Designing a minibinder against ribosomal protein bL12

The surface covered by the binder is a mostly helical patch on large ribosomal subunit protein bL12 from Haemophilus ducreyi, where valine, isoleucine and leucine side chains lie among several lysines. The binder is a helical protein of 69 residues. All structures here are modeled, so every effect on binding is a prediction rather than a measurement.

Target sequence: MSLTNEQIIEAIASKSVSEIVELITAMEEKFGVSAAAAVAAAPAAAAAEEKTEFDVVLANAGANKVAVIKAVRGATGLGLKEAKDLVESAPATLKEGISKPEAEALKKELEDAGAQVEIK

Starting binder sequence: SSEYEARYEELLERALNAYDYYDEYKASGGKDEEVREKFRRAVELAEEMEDVPDPSVEEQVRAFKRALQ

Structure prediction before any mutation:
Amino acid sequence: MSLTNEQIIEAIASKSVSEIVELITAMEEKFGVSAAAAVAAAPAAAAAEEKTEFDVVLANAGANKVAVIKAVRGATGLGLKEAKDLVESAPATLKEGISKPEAEALKKELEDAGAQVEIK
Amino acid sequence: SSEYEARYEELLERALNAYDYYDEYKASGGKDEEVREKFRRAVELAEEMEDVPDPSVEEQVRAFKRALQ
């Protein structure tokens, strides 16, 4: 047999202040922690799992291959042949394990050159 | 063919070399005549490789030539 929310509210409304304090204490004991502490813990745990390392993938060189090869050479430090081969082998990873701001800056540079780029 | 690939890599090298002089020319505000002449010659070298047609390089060469006008 379950109580409705209205029945619970009515029962609480009929109690004195001393009885409500006892009820709150019992609820905290039954659930193991105060509601304020449980709420505070959940946001911190969610924030602790953010990804910190990113890979930048050249999905497609686009129409302006010369500009993309130039940008890839600058970003990777590869020689011309290696940069050309990398661009022609798209989809290809350009950088691994870099920060999100670095990954976003590289993506923007390559997209400005006309490439299609993904951050993973 | 590996011979064609080697020729294509030479074309790219010439185009990227021209790009480097283009950047230098722009950095001078279009005012450095010595750099302008190096840029012009680098563009000419890339254009000379008619045996290796590539639309991306051809469009880039046309853009460089407009910048020299």
């Amino acid at each position: 047999m379950s109580l409705t929310n209205e029945q619970i509210i009515e029962a609480i409304a009929s109690k004195s202040v001393s009885e409500i304090v006892e009820l709150i204490t019992a609820m905290e004991e039954k659930f193991g922690v105060s509601a304020a502490a449980a709420v505070a813990a959940a946001p911190a745990a969610a924030a602790a799992e953010e990804k910190t390392e990113f890979d930048v993938v050249l999905a497609n060189a686009g129409a302006n291959k010369v500009a993309v090869i130039k940008a890839v050479r600058g970003a990777t430090g590869l020689g011309l042949k290696e940069a050309k081969d990398l661009v022609e082998s798209a989809p290809a990873t350009l950088k691994e394990g870099i920060s999100k701001p670095e990954a976003e800056a590289l993506k923007k540079e390559l997209e400005d050159a006309g490439a299609q780029v993904e951050i993973k | 063919s590996s011979e064609y690939e080697a020729r294509y890599e030479e074309l790219l090298e010439r185009a990227l070399n021209a790009y480097d002089y283009y950047d230098e020319y722009k950095a001078s505000g279009g005012k450095d005549e010595e750099v302008r002449e190096k840029f012009r010659r680098a563009v000419e070298l890339a254009e000379e490789m008619e045996d290796v047609p590539d639309p991306s390089v051809e469009e880039q060469v046309r853009a460089f030539k407009r910048a020299l006008q």

The binder's first helix initially lies across target Val66, Ile69 and Leu80 and the lysines at 65, 70, 81 and 84, while its third helix meets Lys65 and Val66. Each round makes substitutions in the best design so far and is compared with it.

Do Glu9Phe, Tyr19Leu and Phe39Leu reduce the binder's predicted affinity? No, they raise it, and all are carried forward. In the first helix, Phe9 gives up glutamate's salt bridges to target Lys81 and Lys84 but still packs against both, adds Leu80, and removes a negative charge near Asp85. A ring can suit lysines because their stems are nonpolar. Leu19 adds target Ala67 to its contacts with Val66 and Lys70, while Leu39, in the second helix, stays off the interface. Binder Asp20 also gains a salt bridge to Lys70.

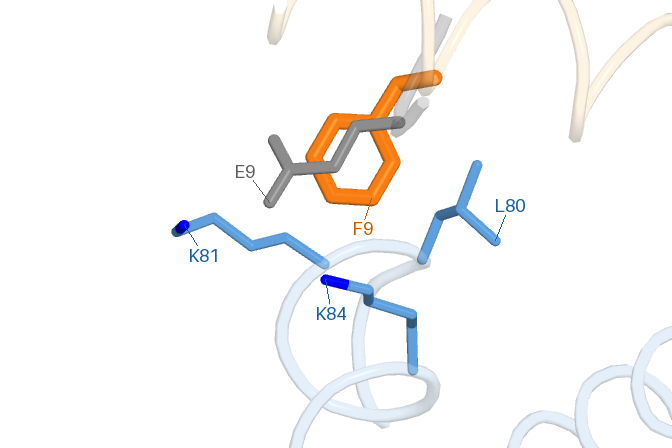
Glu9Phe beside target Leu80, Lys81 and Lys84, with the old side chain gray, the new one orange and target residues blue. Only one of the repeated predictions is pictured each time, with dashes for its possible hydrogen bonds; a bond that most other predictions lack is treated as absent in the text.

The variant with Leu12Met, Asp54Ser and Gln60Asn is a better binder than the best design so far: agree or disagree? Disagree; it is predicted to bind far worse, with no reliable placement on the target. Leu12 had rested on target Leu80 and Lys84, loop residue Asp54 had paired with Lys65, and Gln60 had hydrogen-bonded to the backbone of Lys65 and Val66. Any of these could matter.

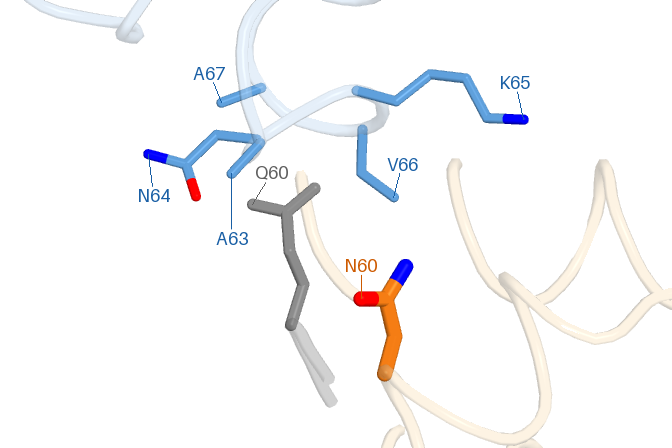
Gln60Asn overlaid on the earlier pose, near target residues Ala63 through Ala67.

Are Phe9Tyr and Leu19Phe expected to enhance or reduce affinity? They are expected to reduce it sharply, and the binding pose becomes uncertain. Both enlarge packing residues, so an added hydroxyl near target Leu80 or a ring near Val66 and Ala67 may fit poorly.

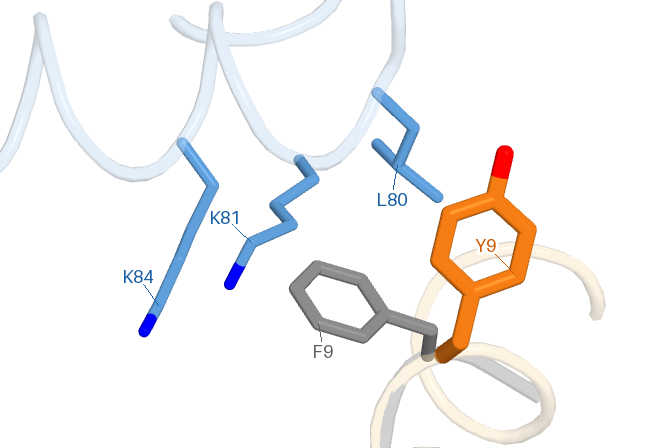
Phe9Tyr overlaid on the earlier pose, with target Leu80, Lys81 and Lys84.

What do Leu19Tyr and Leu39Phe do to predicted affinity? They lower it. Tyr19 touches the same target residues as leucine, but binder Asp54 loses its salt bridge and Gln60 loses contacts with target Asn64 and Lys65. Because this reversal leaves Phe9 in place, it suggests that at least one of the two leucines helps in its own right.

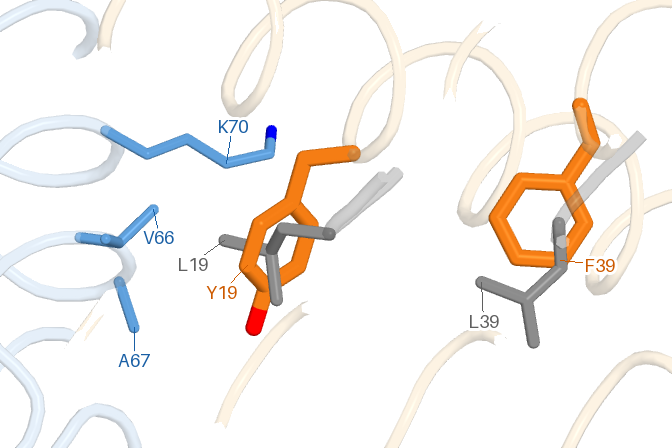
Leu19Tyr and Leu39Phe, with target Val66, Ala67 and Lys70.

Do Gln60Asn and Ala63Arg reduce predicted affinity? No, they raise it, and both are kept. In the third helix, the shorter Asn60 exchanges glutamine's contacts for a hydrogen bond to target Asn64, which binder Arg63 only grazes. Binder Ser56 picks up the bond to the Val66 backbone, although Asp54 loses its salt bridge. Asn60 also appeared in the second round, so it is evidently tolerable with different companions.

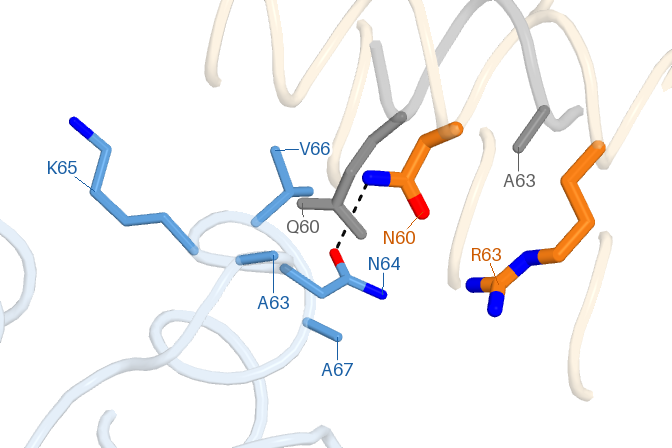
Gln60Asn and Ala63Arg, near target residues Ala63 through Ala67.

Leu19Met, Asp23Ile and Asn60Asp make a better binder: agree or disagree? Disagree; predicted binding is far weaker, and no dependable pose emerges. Isoleucine cannot replace the salt bridge from Asp23 to target Lys70, aspartate lacks the amide hydrogens that Asn60 could offer Asn64, and methionine is more flexible than leucine. Their effects cannot be separated.

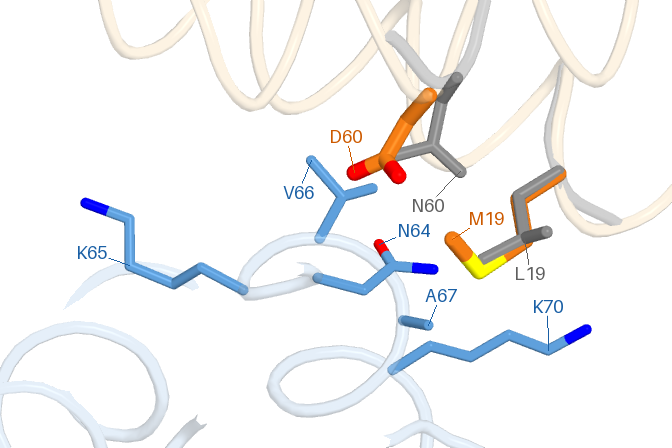
Leu19Met and Asn60Asp overlaid on the earlier pose, with target Asn64 through Ala67 and Lys70.

Are Leu12Met and Glu13Asp expected to enhance or reduce affinity? A large reduction is expected. Met12 keeps target Ile69 and Leu80 but trades Lys84 for Val66, while the shorter Asp13 hardly reaches Leu80, against which glutamate packed. Poorer coverage around Leu80 and Lys84 is a plausible cause.

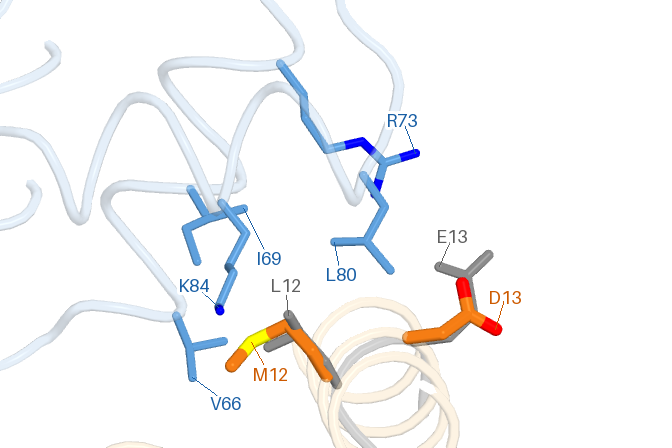
Leu12Met and Glu13Asp, with target Val66, Ile69, Arg73, Leu80 and Lys84.

What do Ala15Leu and Leu19Ala do to predicted affinity? They lower it greatly, leaving the binder's position in doubt. Bulk moves along the first helix to position 15, which only brushed target Val66. This may crowd that spot while uncovering the surface beneath Leu19.

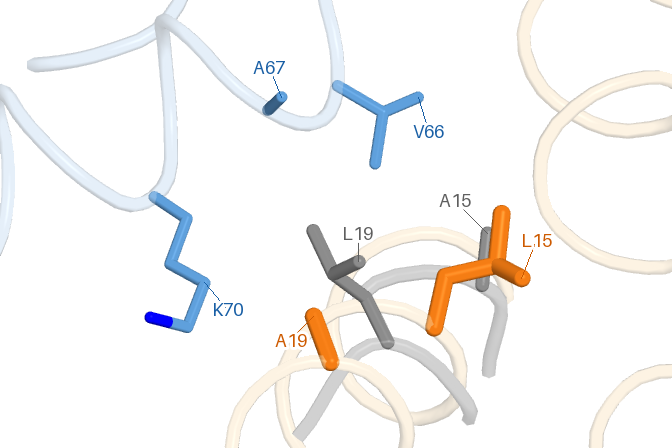
Leu19Ala and Ala15Leu, with target Val66, Ala67 and Lys70.

Do Phe9Trp and Leu19Ile reduce predicted affinity? Yes, severely, and the model finds no convincing complex. Both stay hydrophobic, so shape may be the issue: tryptophan puts a larger ring against target Leu80 and its neighboring lysines, and isoleucine branches closer to the backbone than leucine.

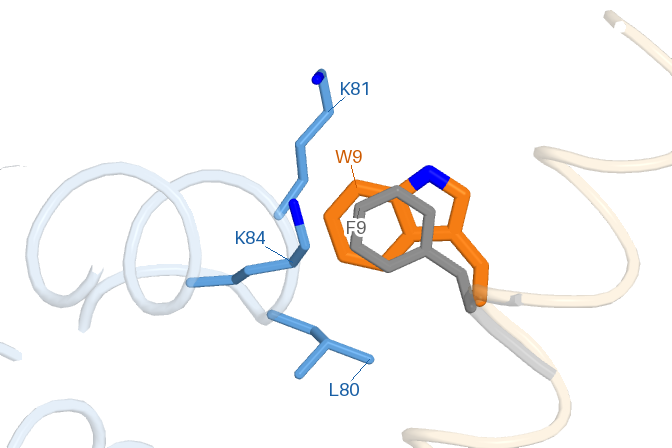
Phe9Trp overlaid on the earlier pose, with target Leu80, Lys81 and Lys84.

Glu5Pro and Leu19Phe make a better binder: agree or disagree? Disagree; the variant is predicted to bind much worse. Pro5 loses glutamate's salt bridge to target Lys81 and may disturb the first helix. Phe19 retains leucine's partners, Val66, Ala67 and Lys70, although touching the same residues need not mean fitting them equally well.

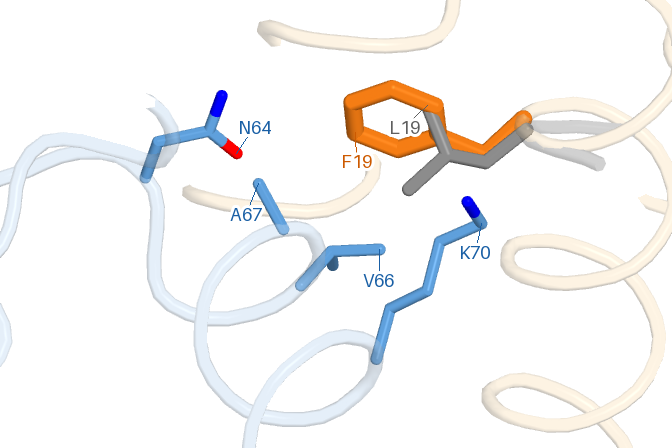
Leu19Phe, with target Asn64, Val66, Ala67 and Lys70.

Are Val52Ile and Glu59Leu expected to enhance or reduce affinity? They are expected to enhance it, and both are carried forward. Glu59 had no lasting target contact, whereas Leu59 packs against target Asn64, and binder Ala15 now settles onto Val66. Added packing from the third helix is a reasonable explanation, though Ile52, in a loop off the interface, could help indirectly.

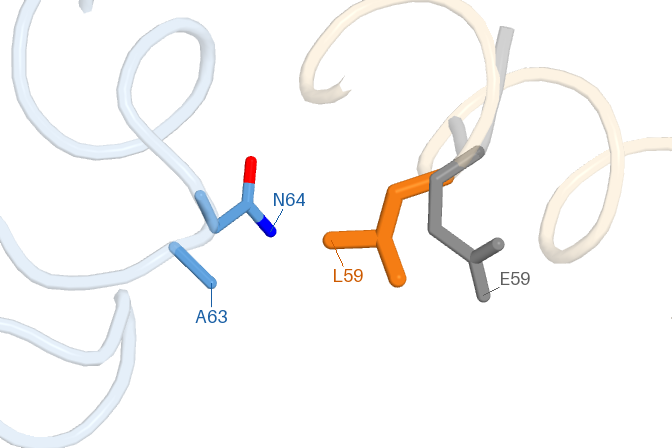
Glu59Leu, with target Ala63 and Asn64.

What do Glu5Arg and Leu59Ala do to predicted affinity? They lower it substantially. Arg5 carries the same charge as target Lys81 and loses the salt bridge, while Ala59 no longer reaches Asn64. Binder Leu12, Glu13 and Leu19 also lose contact with target Ile69, Leu80 and Val66, respectively, suggesting that changes at the edges can loosen the center.

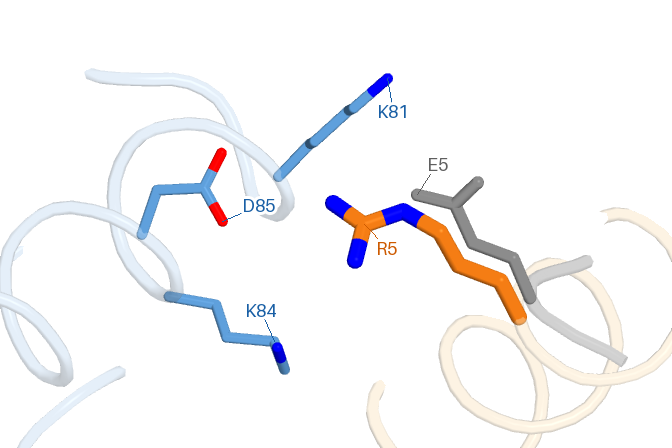
Glu5Arg, with target Lys81, Lys84 and Asp85.

Do Leu12Thr, Asp20Glu and Val57Ala reduce predicted affinity? Yes, by a wide margin, and no trustworthy pose remains. Threonine offers a shorter, more polar side chain to target Ile69 and Leu80, making it a natural suspect. However, Glu20 also lengthens a salt-bridge partner of Lys70, and Ala57 trims a residue that skimmed Val66.

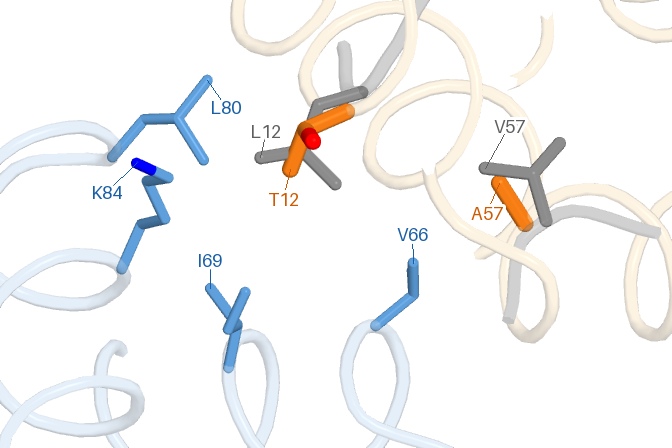
Leu12Thr and Val57Ala, with target Val66, Ile69, Leu80 and Lys84.

Glu5Lys and Asp54Glu make a better binder: agree or disagree? Disagree; predicted binding falls steeply and the placement is uncertain. Asp54 had only marginal contact with target Lys65, and glutamate preserves its charge. The loss of position 5's salt bridge to Lys81 seems likelier to matter, since the proline and arginine variants lost it too.

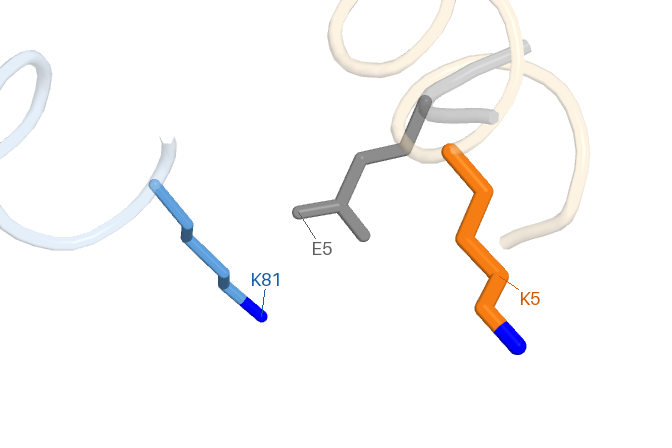
Glu5Lys overlaid on the earlier pose, with target Lys81.

Are Ala15Phe and Asn60His expected to enhance or reduce affinity? They are expected to reduce it heavily, with no well-defined complex. Both replace compact residues against target Val66 with rings, which may not have room. Histidine might also disrupt the hydrogen bond to target Asn64.

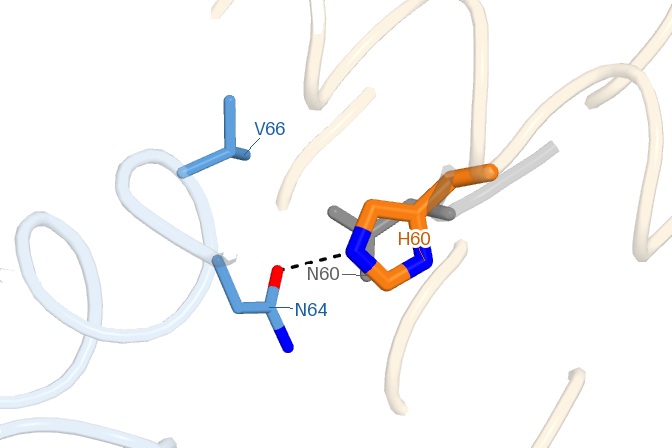
Asn60His, with target Asn64 and Val66.

What do Ser2Pro and Lys38Arg do to predicted affinity? They raise it, and both are kept. Neither position, in the first and second helices respectively, holds a contact with the target before or after. Proline often suits the start of a helix, but the contacts do not explain this gain.

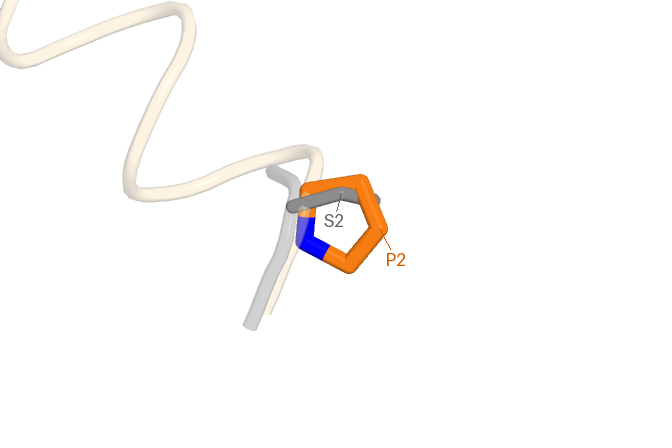
Ser2Pro, with no target residue close enough to be drawn.

Do Leu12Val, Leu19Trp and Asn60Met reduce predicted affinity? Yes, drastically, and the binder cannot be placed with confidence. Valine shortens the reach toward target Ile69 and Leu80, tryptophan adds bulk over Val66 and Ala67, and methionine removes the amide that bonded to Asn64. Each could contribute.

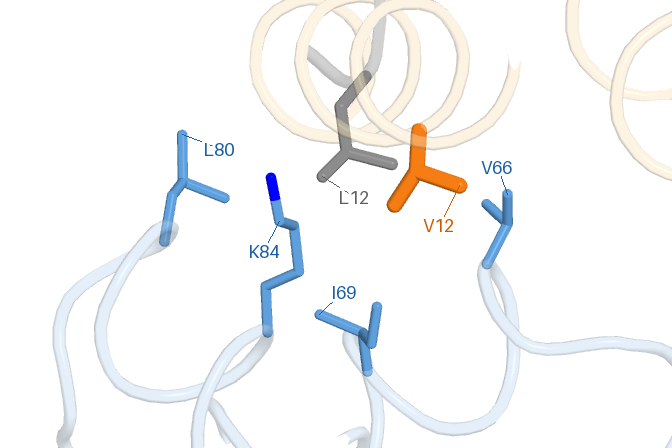
Leu12Val, with target Val66, Ile69, Leu80 and Lys84.

Tyr8Phe, Val57Phe and Leu59Ile make a better binder: agree or disagree? Disagree; the variant is predicted to bind far more weakly. Phe8 still packs on target Lys84 but lacks the hydroxyl for a hydrogen bond to Lys65. Phe57 gains packing on Val66, and Ile59 moves from target Asn64 to Ala63. Meanwhile binder Leu12 shifts from Lys84 to Val66, and Ala15 loses Val66, so the new packing seems not to repay what is lost.

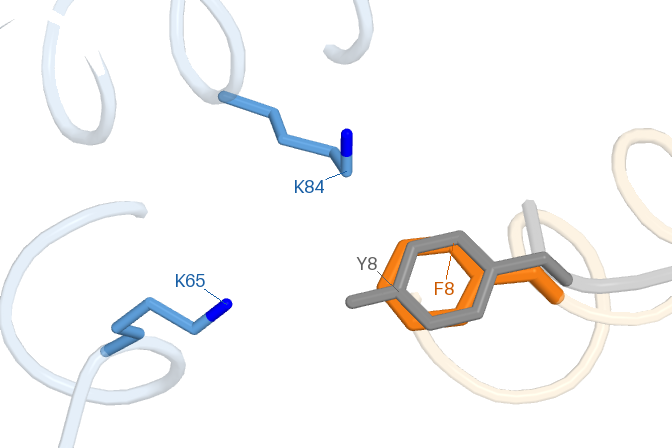
Tyr8Phe, with target Lys65 and Lys84.

Are Ser56Leu, Leu59Ser and Asn60Leu expected to enhance or reduce affinity? A major reduction is expected, with no credible pose. Leucine side chains cannot make the hydrogen bonds that Ser56 offered the backbone of target Lys65 and Val66, or that Asn60 made to Asn64. Serine also shrinks the packing residue at 59, so the third helix probably loses its hold.

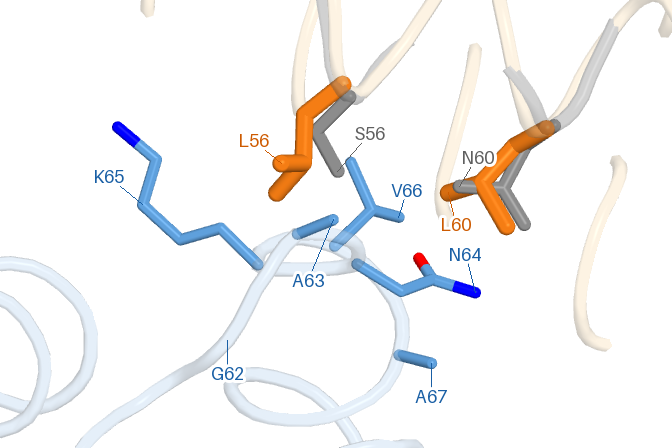
Ser56Leu and Asn60Leu overlaid on the earlier pose, with target residues Gly62 through Ala67.

The best design overall is the one formed by adding Ser2Pro and Lys38Arg to the earlier Glu9Phe, Tyr19Leu, Phe39Leu, Gln60Asn, Ala63Arg, Val52Ile and Glu59Leu. It is predicted to bind far better than the starting design, and its interface is modeled with confidence.

Final binder sequence: SPEYEARYFELLERALNALDYYDEYKASGGKDEEVRERLRRAVELAEEMEDIPDPSVELNVRRFKRALQ

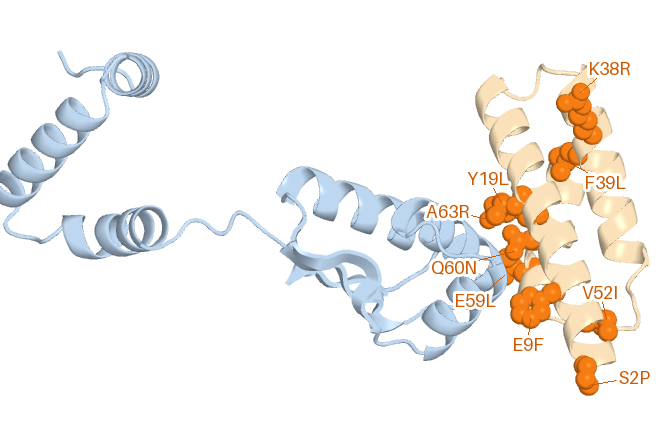
The whole final complex, with the target pale blue, the binder pale orange and side chains that differ from the start shown as orange spheres.

For this target, the predictions favor a closely fitted nonpolar face on the binder's first helix: Phe9 against target Leu80 and the lysines at 81 and 84, Leu12 against Ile69 and Leu80, a small Ala15 at Val66, and Leu19 across Val66, Ala67 and Lys70. Binder Leu16 and Glu13 complete the packing around Leu80, though Leu16 was never varied.

Around that face, the favored designs answer the target's lysines with polar partners: Glu5 for Lys81, Tyr8 for Lys65, and Asp20 and Asp23 for Lys70. On the third helix, they use a small hydrogen-bonding Ser56 against the target backbone, with Leu59 packing on target Asn64 and Asn60 bonding to it.

Because substitutions always came in groups, these preferences are inferences. The predictions argue against positive charge or proline at binder position 5, larger rings than phenylalanine at 9, bulk at 15, replacing the leucines at 12, 19 or 59 even with similar residues, and removing the hydrogen-bonding groups at 8, 56 and 60.